# Fitting a minibinder to a PadR family regulator

A tyrosine projects from a helix at the heart of this binding site, with a glycine and a threonine nearby and arginines around the rim. It belongs to the target, a PadR family DNA-binding transcriptional regulator from Actinomycetes. The binder is a 63-residue minibinder that meets it with two helices.

Target sequence: MSVRMGVLALLVAGPGYGYQLRGEFEHRTGGSWPLNIGQVYTTLDRLERDGLVARGDADDDGHVVYTATDAGHEEVARWFSEPVPPKRGRDELAIKFALAVTVPGVDVPRLVQVQRAAAVRNLQDLTRLKRSSDPADDLAWSLVLESMLFQAEADVRWLDHVESSVARYRPSPTPDSTAAAESSDATVRSAR

Starting binder: SISYLSEDEFAEFMAGQLEAFLRRHGIEDPDDQTMAEAYRMLGPVWEVYDAEQAELARRAARQ

Structure prediction before any mutation:
Amino acid sequence: MSVRMGVLALLVAGPGYGYQLRGEFEHRTGGSWPLNIGQVYTTLDRLERDGLVARGDADDDGHVVYTATDAGHEEVARWFSEPVPPKRGRDELAIKFALAVTVPGVDVPRLVQVQRAAAVRNLQDLTRLKRSSDPADDLAWSLVLESMLFQAEADVRWLDHVESSVARYRPSPTPDSTAAAESSDATVRSAR
Amino acid sequence: SISYLSEDEFAEFMAGQLEAFLRRHGIEDPDDQTMAEAYRMLGPVWEVYDAEQAELARRAARQ
Repeated sequence: MSVRMGVLALLVAGPGYGYQLRGEFEHRTGGSWPLNIGQVYTTLDRLERDGLVARGDADDDGHVVYTATDAGHEEVARWFSEPVPPKRGRDELAIKFALAVTVPGVDVPRLVQVQRAAAVRNLQDLTRLKRSSDPADDLAWSLVLESMLFQAEADVRWLDHVESSVARYRPSPTPDSTAAAESSDATVRSAR
Repeated sequence: SISYLSEDEFAEFMAGQLEAFLRRHGIEDPDDQTMAEAYRMLGPVWEVYDAEQAELARRAARQ
């Protein structure tokens, strides 16, 4: 997540000081991304150094208020005109299951069951949270919440697919696995 | 090395260091002005970070 662009976008919407900006960011994201207050001030200093914001003197309440410059407005406009790049990184979930089917002795059906139960609990928690939210009151939070909900639904669907694939191509490692090995030996013997 | 941190990761690291410094000097729950002044003192450290990033880019281009 880009803290730099988030702070700058809030300042394009209106002037603000560090604690205020942190509070507004947490409100708009429903606290889903707790933001370090020191990082807000570090980011404000960086944005000022880059010419994207202007730092005022402390006002009557002791607040150092920042405002977006013309360059800051242009940078935010550019950011909203471009797609978010695809994430580059390891998908731990996908990698874990890819390795699980290659490592001898891993009980993949049980691993799928455990992971799927966690994904369903997350889906249930997010669904409950959505019932207590109203897009008409807070669209920004609703979009963040719905993004998490769609991801949780996708995880459940993917795990159902993993379960089907394992069942089709990798039969269960049960005591019958010994029987399957004996059947392979019987095939060799019958070829004699 | 600070050269392998992303800008956001470096900002978070610097925030942690300065927060610890403020606590050691008995400044708990600093007000906005204190925070703004304290973190502005880190401007030169950003210059070091930028120089390291530029050097990494030059080395990568030579390989």

Every structure and outcome here is a computer prediction, and nothing has been measured in a laboratory. Each candidate is compared with its parent, the best design up to that point.

The tyrosine is the target's Tyr41. At the start, the binder's second helix surrounds it with Asp32, Met35, Ala36 and Tyr39, while the first helix lies across the target's Gly38 and Thr42.

## E19G

Is E19G a neutral change as far as binding goes? Yes, it is predicted to be about neutral, and the parent stays.

Glu19, in the binder's first helix, makes a hydrogen bond to the backbone of the target's Gly38. Glycine keeps no lasting contact, which suggests that this bond adds little.

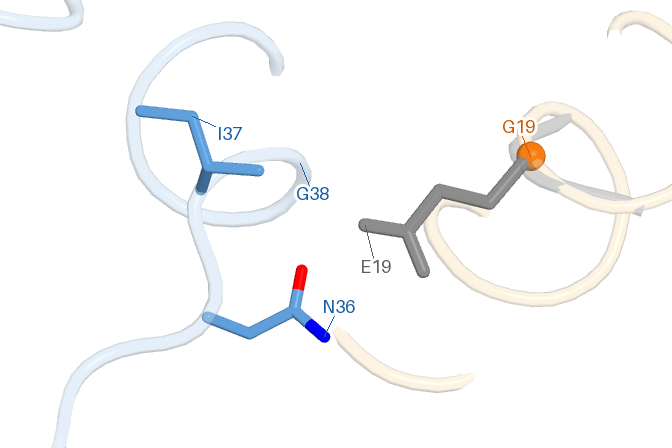
E19G beside the target's Asn36, Ile37 and Gly38, with the old side chain in gray, the new one in orange and target residues in blue. Dashes in these pictures mark polar contacts in a single prediction; the text goes by what most predictions agree on, which may be fewer bonds.

## R40V

In which direction does R40V push binding? Predicted binding stays roughly put, so the substitution is set aside.

Arg40, in the binder's second helix, forms a salt bridge with the target's Glu48 but also leans against the like-charged Arg55. Valine only grazes the target's Asp45 and Arg55. Elsewhere, the binder's Glu7 and Glu37 lose their salt bridges to the target's Arg4 and Arg55, and binder Ala11 leaves target Thr42. Relief from charge repulsion may offset these losses.

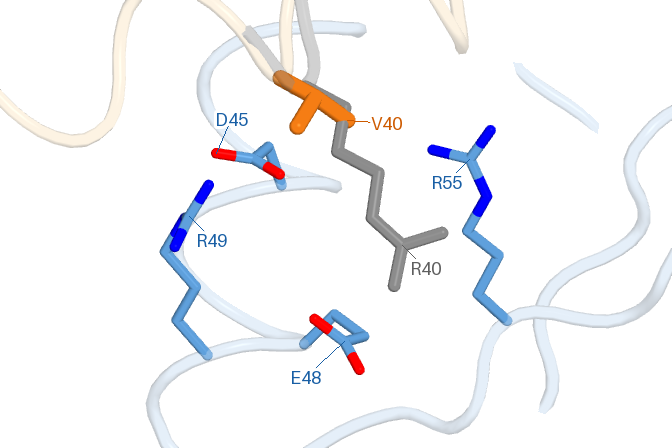
R40V among the target's Asp45, Glu48, Arg49 and Arg55.

## R40K

Is the R40K candidate an improvement or a regression? Neither: its computed binding is on par with that of the parent, which is retained.

Lysine keeps a positive charge near the target's Arg55 and gives up the salt bridge to Glu48. Since losing the bridge costs little even when the repulsion remains, the simpler inference is that binder position 40 bears little load.

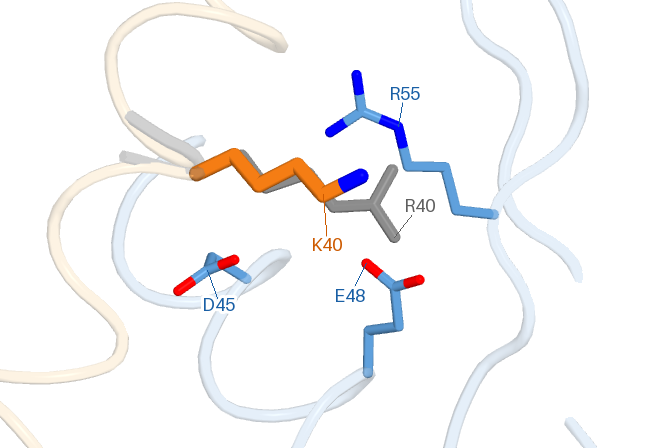
R40K with the target's Asp45, Glu48 and Arg55.

## Y39R

If you tried Y39R, what would you anticipate for binding? The prediction is a steep decline, and the candidate is dropped.

Tyr39, in the binder's second helix, rests against the target's Gly38, Tyr41 and Thr42. With arginine there, the binder cannot be placed reliably, so there are no new contacts to read. A plausible cause is that this uncharged patch offers a long, charged side chain little in return for leaving water.

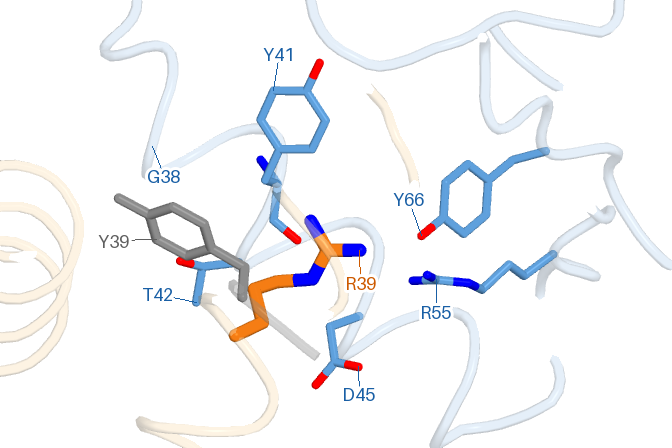
Y39R laid onto the parent's pose, near the target's Gly38, Tyr41, Thr42 and Asp45.

## A15L

How does A15L affect the binder's recognition of the target? Predicted recognition suffers badly, and alanine stays.

Ala15, in the binder's first helix, sits directly against the target's Gly38. Because glycine has no side chain, a neighboring helix can come very close, and a methyl group suits such a gap. Leucine probably holds the helices apart, although the modelled complex is too uncertain to show this.

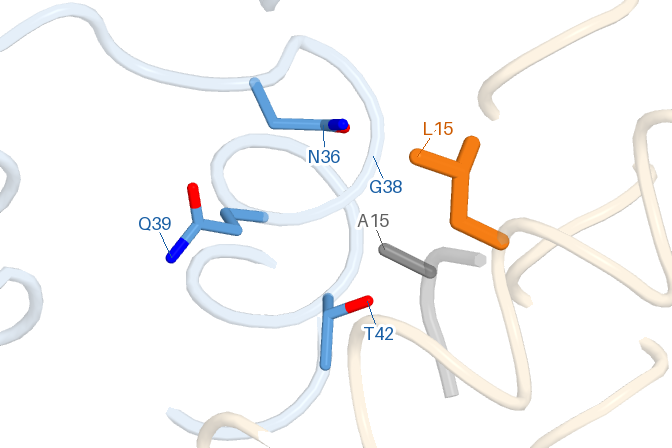
A15L with the target's Asn36, Gly38, Gln39 and Thr42.

## Y39D

Weaker or stronger: the binder with Y39D? Far weaker, by prediction, so the parent is unchanged.

Where the binder's tyrosine lies on the target's Gly38, Tyr41 and Thr42, aspartate yields no trustworthy arrangement of the two chains. A short negative side chain thus fares badly just as a long positive one does, pointing to charge of either sign as the likely problem.

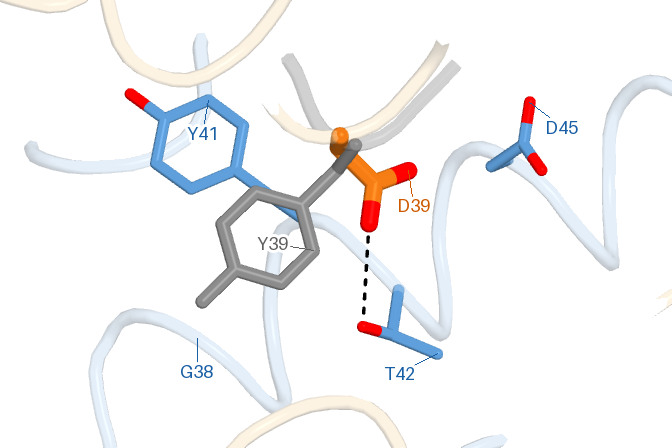
Y39D with the target's Gly38, Tyr41, Thr42 and Asp45.

## Y39A

Is Y39A neutral for binding? No, it is predicted to be beneficial, and this candidate becomes the parent.

Alanine still touches the target's Tyr41 and Thr42 but no longer reaches Gly38. The binder's first helix now makes more use of that surface: Leu18 meets target Gly38 and Thr42, and Met14 also meets Thr42. Meanwhile, binder Glu7 loses its salt bridge to target Arg4, and binder Ala11 parts from Thr42.

The tyrosine ring may have been keeping its neighbors off the target. Taken with the arginine and aspartate results, this suggests that position 39 is best both small and uncharged.

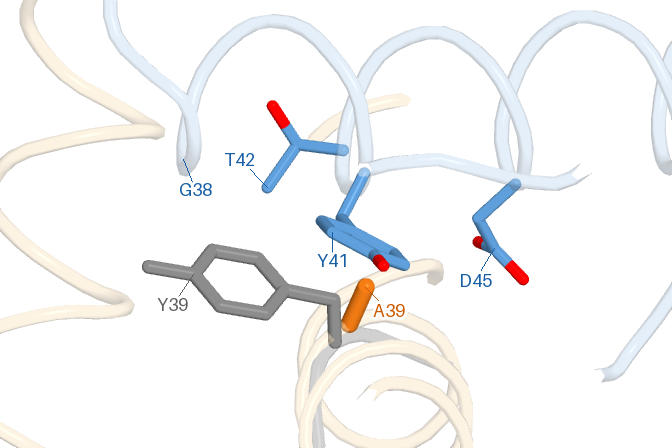
Y39A with the target's Gly38, Tyr41, Thr42 and Asp45.

## D8L

Which way does D8L move binding? Downward, in the prediction, and it is not carried forward.

In the current parent, Asp8 of the first helix forms a hydrogen bond with the backbone of the target's Met1. Leucine instead lies against the target's Trp33, and binder Trp46 gains contact with target Arg49. A hydrocarbon side chain cannot hydrogen bond to exposed backbone, and the added packing apparently does not compensate.

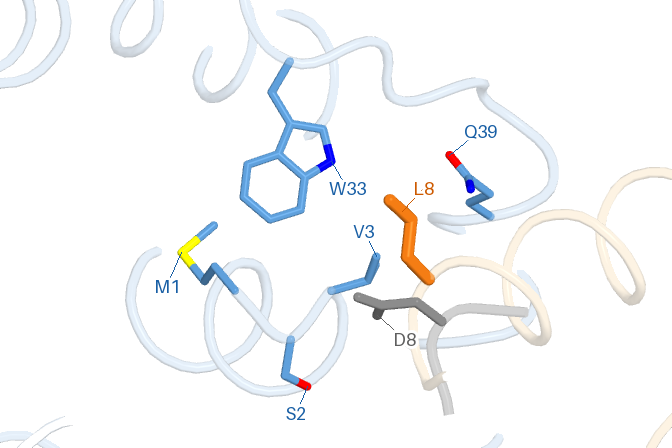
D8L near the target's Met1, Ser2, Val3, Trp33 and Gln39.

## R40K, again

On the present parent, is R40K an improvement or a regression? Neither; it is expected to bind about as well, and arginine remains.

Lysine preserves the hydrogen bond from the binder's backbone to the target's Arg49 and still sits near the positive Arg55. It loses the salt bridge to target Glu48 and the packing against Arg55. These side-chain contacts again look dispensable.

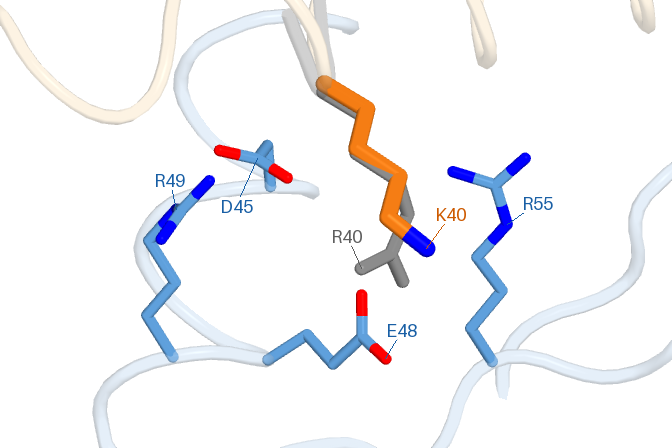
R40K among the target's Asp45, Glu48, Arg49 and Arg55.

## D32E

What would you expect for binding if you tried D32E? Essentially no change is predicted, and the parent keeps its aspartate.

Asp32, in the binder's second helix, nestles among the target's Tyr17, Tyr19, Tyr41 and His63, with hydrogen bonds to Tyr41 and the backbones of Gly18 and Val64. The longer glutamate keeps the Val64 bond and bonds to His63 in place of Gly18 and Tyr41.

Around it, binder Pro30 and Met35 lose touch with target Tyr19, and binder Gln33 with target Val64, while binder Asp8 and Ala36 gain contact with target Trp33 and Arg55, respectively. The gains and losses seem to cancel.

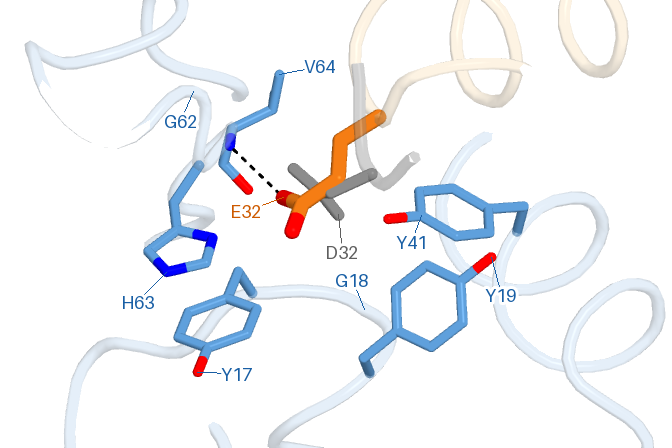
D32E with the target's Tyr17, Gly18, Tyr19, Tyr41, His63 and Val64.

## D8I

What does D8I do to recognition of the target? Modelled recognition suffers, so the substitution is discarded.

Like leucine, isoleucine trades the hydrogen bond with the target's Met1 backbone for contact with Trp33. Two differently branched nonpolar residues give the same result, which implicates the missing polar group more than any particular shape.

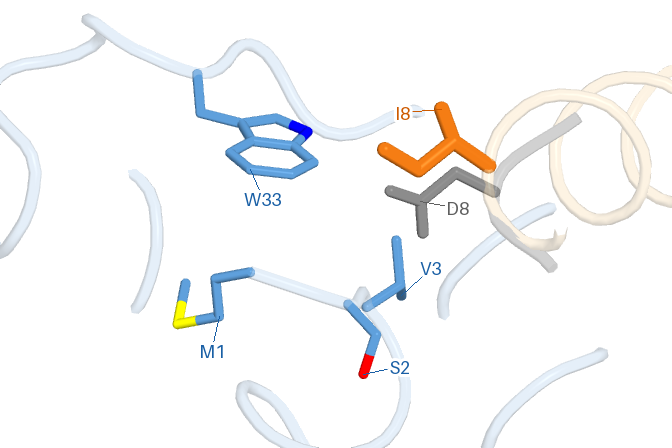
D8I near the target's Met1, Ser2, Val3 and Trp33.

## L18M

Is the binder weaker or stronger with L18M? It is predicted to be stronger, and L18M+Y39A becomes the parent.

Leu18, in the binder's first helix, touches the target's Gly38 and Thr42, whereas methionine touches only Gly38. Binder Ala15 also loses contact with Gly38, and hydrogen bonds lapse between binder Asp32 and target Gly18 and between binder Arg40 and target Arg49. These contacts do not explain the gain. Perhaps the flexible, unbranched methionine fits the shallow surface with less strain.

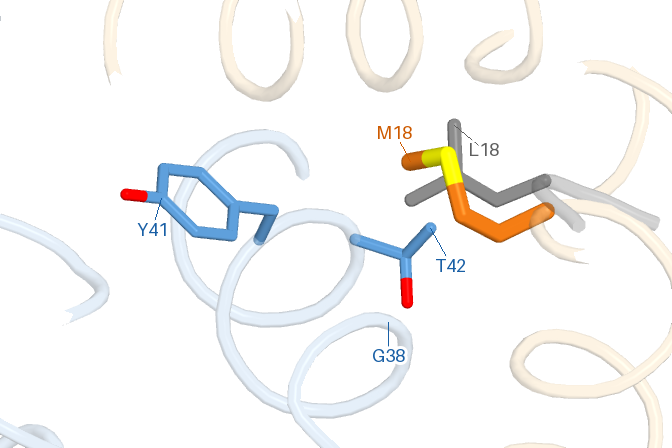
L18M with the target's Gly38, Tyr41 and Thr42.

## A36L

Does A36L leave binding as it is? No, it is computed to be detrimental, and the parent stands.

Ala36, in the binder's second helix, tucks against the target's Tyr41 and Val64 while its backbone bonds to Arg55. Leucine keeps that packing and reaches target Tyr66, but the hydrogen bond disappears. Farther off, binder Met14 loses contact with target Thr42, as does the hydrogen bond from binder Trp46.

New links from binder Ala11 to target Gln39 and binder Gln33 to target Gly62 do not make up the difference, nor does separating the two chains' Asp50 residues. The extra bulk may shift the binder from its better seating.

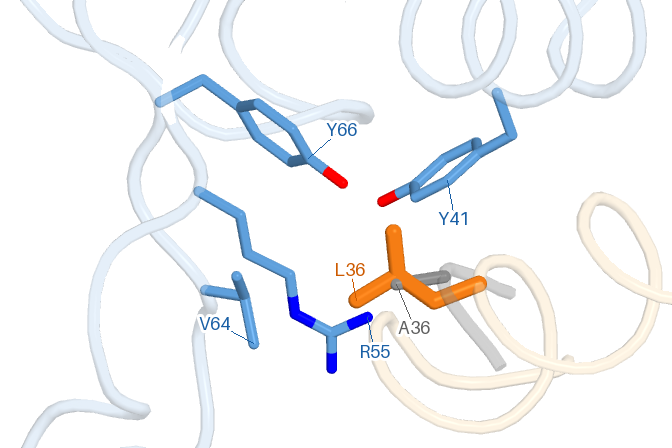
A36L among the target's Tyr41, Arg55, Val64 and Tyr66.

## M14L

In which direction does M14L take binding? Upward, according to the prediction, and M14L+L18M+Y39A is the new parent.

Both side chains reach from the binder's first helix to the target's Thr42, so the visible differences lie elsewhere. Binder Glu7 regains its salt bridge with target Arg4, though it also nears the target's negative Asp50, and binder Asp8 settles against target Val3. Binder Ala15 leaves target Asn36, and binder Trp46 leaves Thr42. Leucine, shorter and less flexible, may seat this helix better against the target's amino terminus.

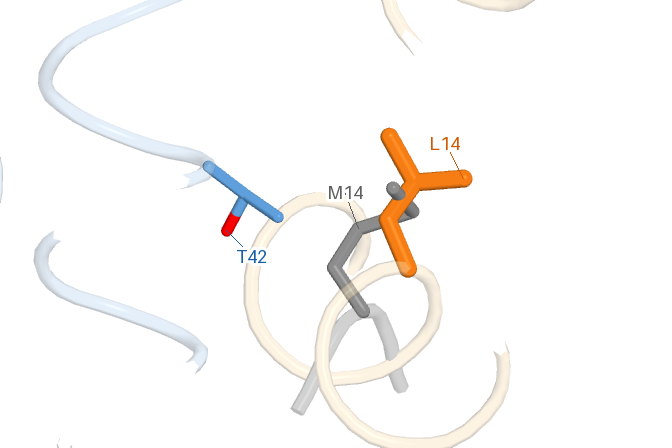
M14L beside the target's Thr42.

## E47W

Does E47W improve on the parent or fall behind it? Neither; predicted binding is level, and the substitution is not kept.

In this parent, Glu47 of the second helix only brushes the target's Arg49, and tryptophan finds no stable partner. A large aromatic ring seems to offer nothing where it has no surface to cover.

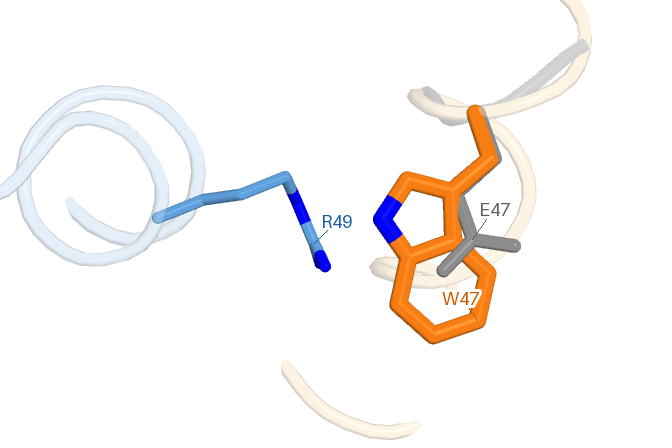
E47W near the target's Arg49.

## E12D

If you made E12D, what outcome would you anticipate? Computed binding hardly changes, and glutamate stays.

Either acid, on the binder's first helix, lies against the target's Gln39. Charge and contact both survive the shortening, which probably accounts for the tolerance.

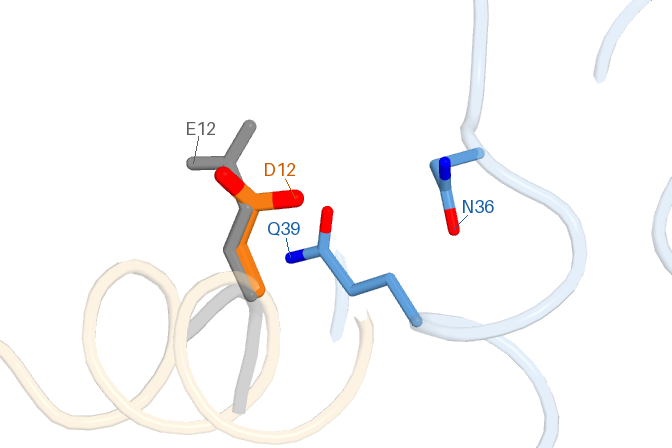
E12D with the target's Asn36 and Gln39.

## E7S

How well does the binder recognize the target with E7S? Predicted recognition looks essentially the same, and the parent is retained.

Glu7, in the binder's first helix, forms salt bridges with the target's Arg4 and Arg46 but lies close to the target's Asp50. Serine merely skims Arg4. Salt bridges exposed to water are often worth little, and removing the nearby repulsion may cover their loss.

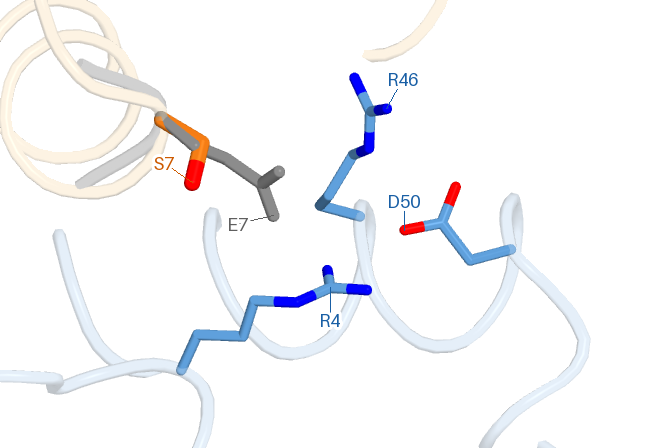
E7S with the target's Arg4, Arg46 and Asp50.

## What this target wants from a binder

The best design is M14L+L18M+Y39A, whose predicted binding ranks far above that of the start.

Its sequence: SISYLSEDEFAEFLAGQMEAFLRRHGIEDPDDQTMAEAARMLGPVWEVYDAEQAELARRAARQ

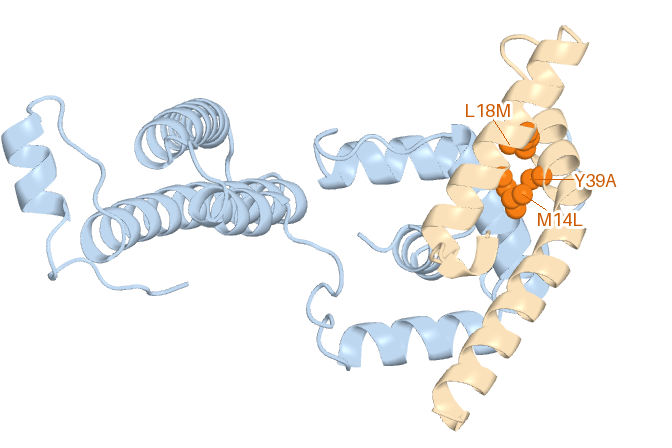
The whole complex, with the target in pale blue, the binder in pale orange and the side chains of M14L+L18M+Y39A as orange spheres.

The predictions favor a close, nonpolar fit over the target's Gly38, Tyr41 and Thr42. Among the residues compared, alanine does best at binder positions 15, 36 and 39, with leucine at 14 and methionine at 18 covering the adjoining surface. Binder Met35 lies against target Tyr41, and binder Trp46 against target Arg46 and Arg49, though neither binder residue is varied here.

Around this core, the predictions prefer aspartate at binder position 8, where it can bond to the backbone at the target's amino terminus. Either acid serves at position 32, beside the target's Tyr19 and His63. Positions 7, 12, 19, 40 and 47 tolerate the substitutions tried, even where a salt bridge is lost.

What the predictions advise against is charge at binder position 39, leucine's bulk at 15 or 36, and a branched nonpolar side chain at 8.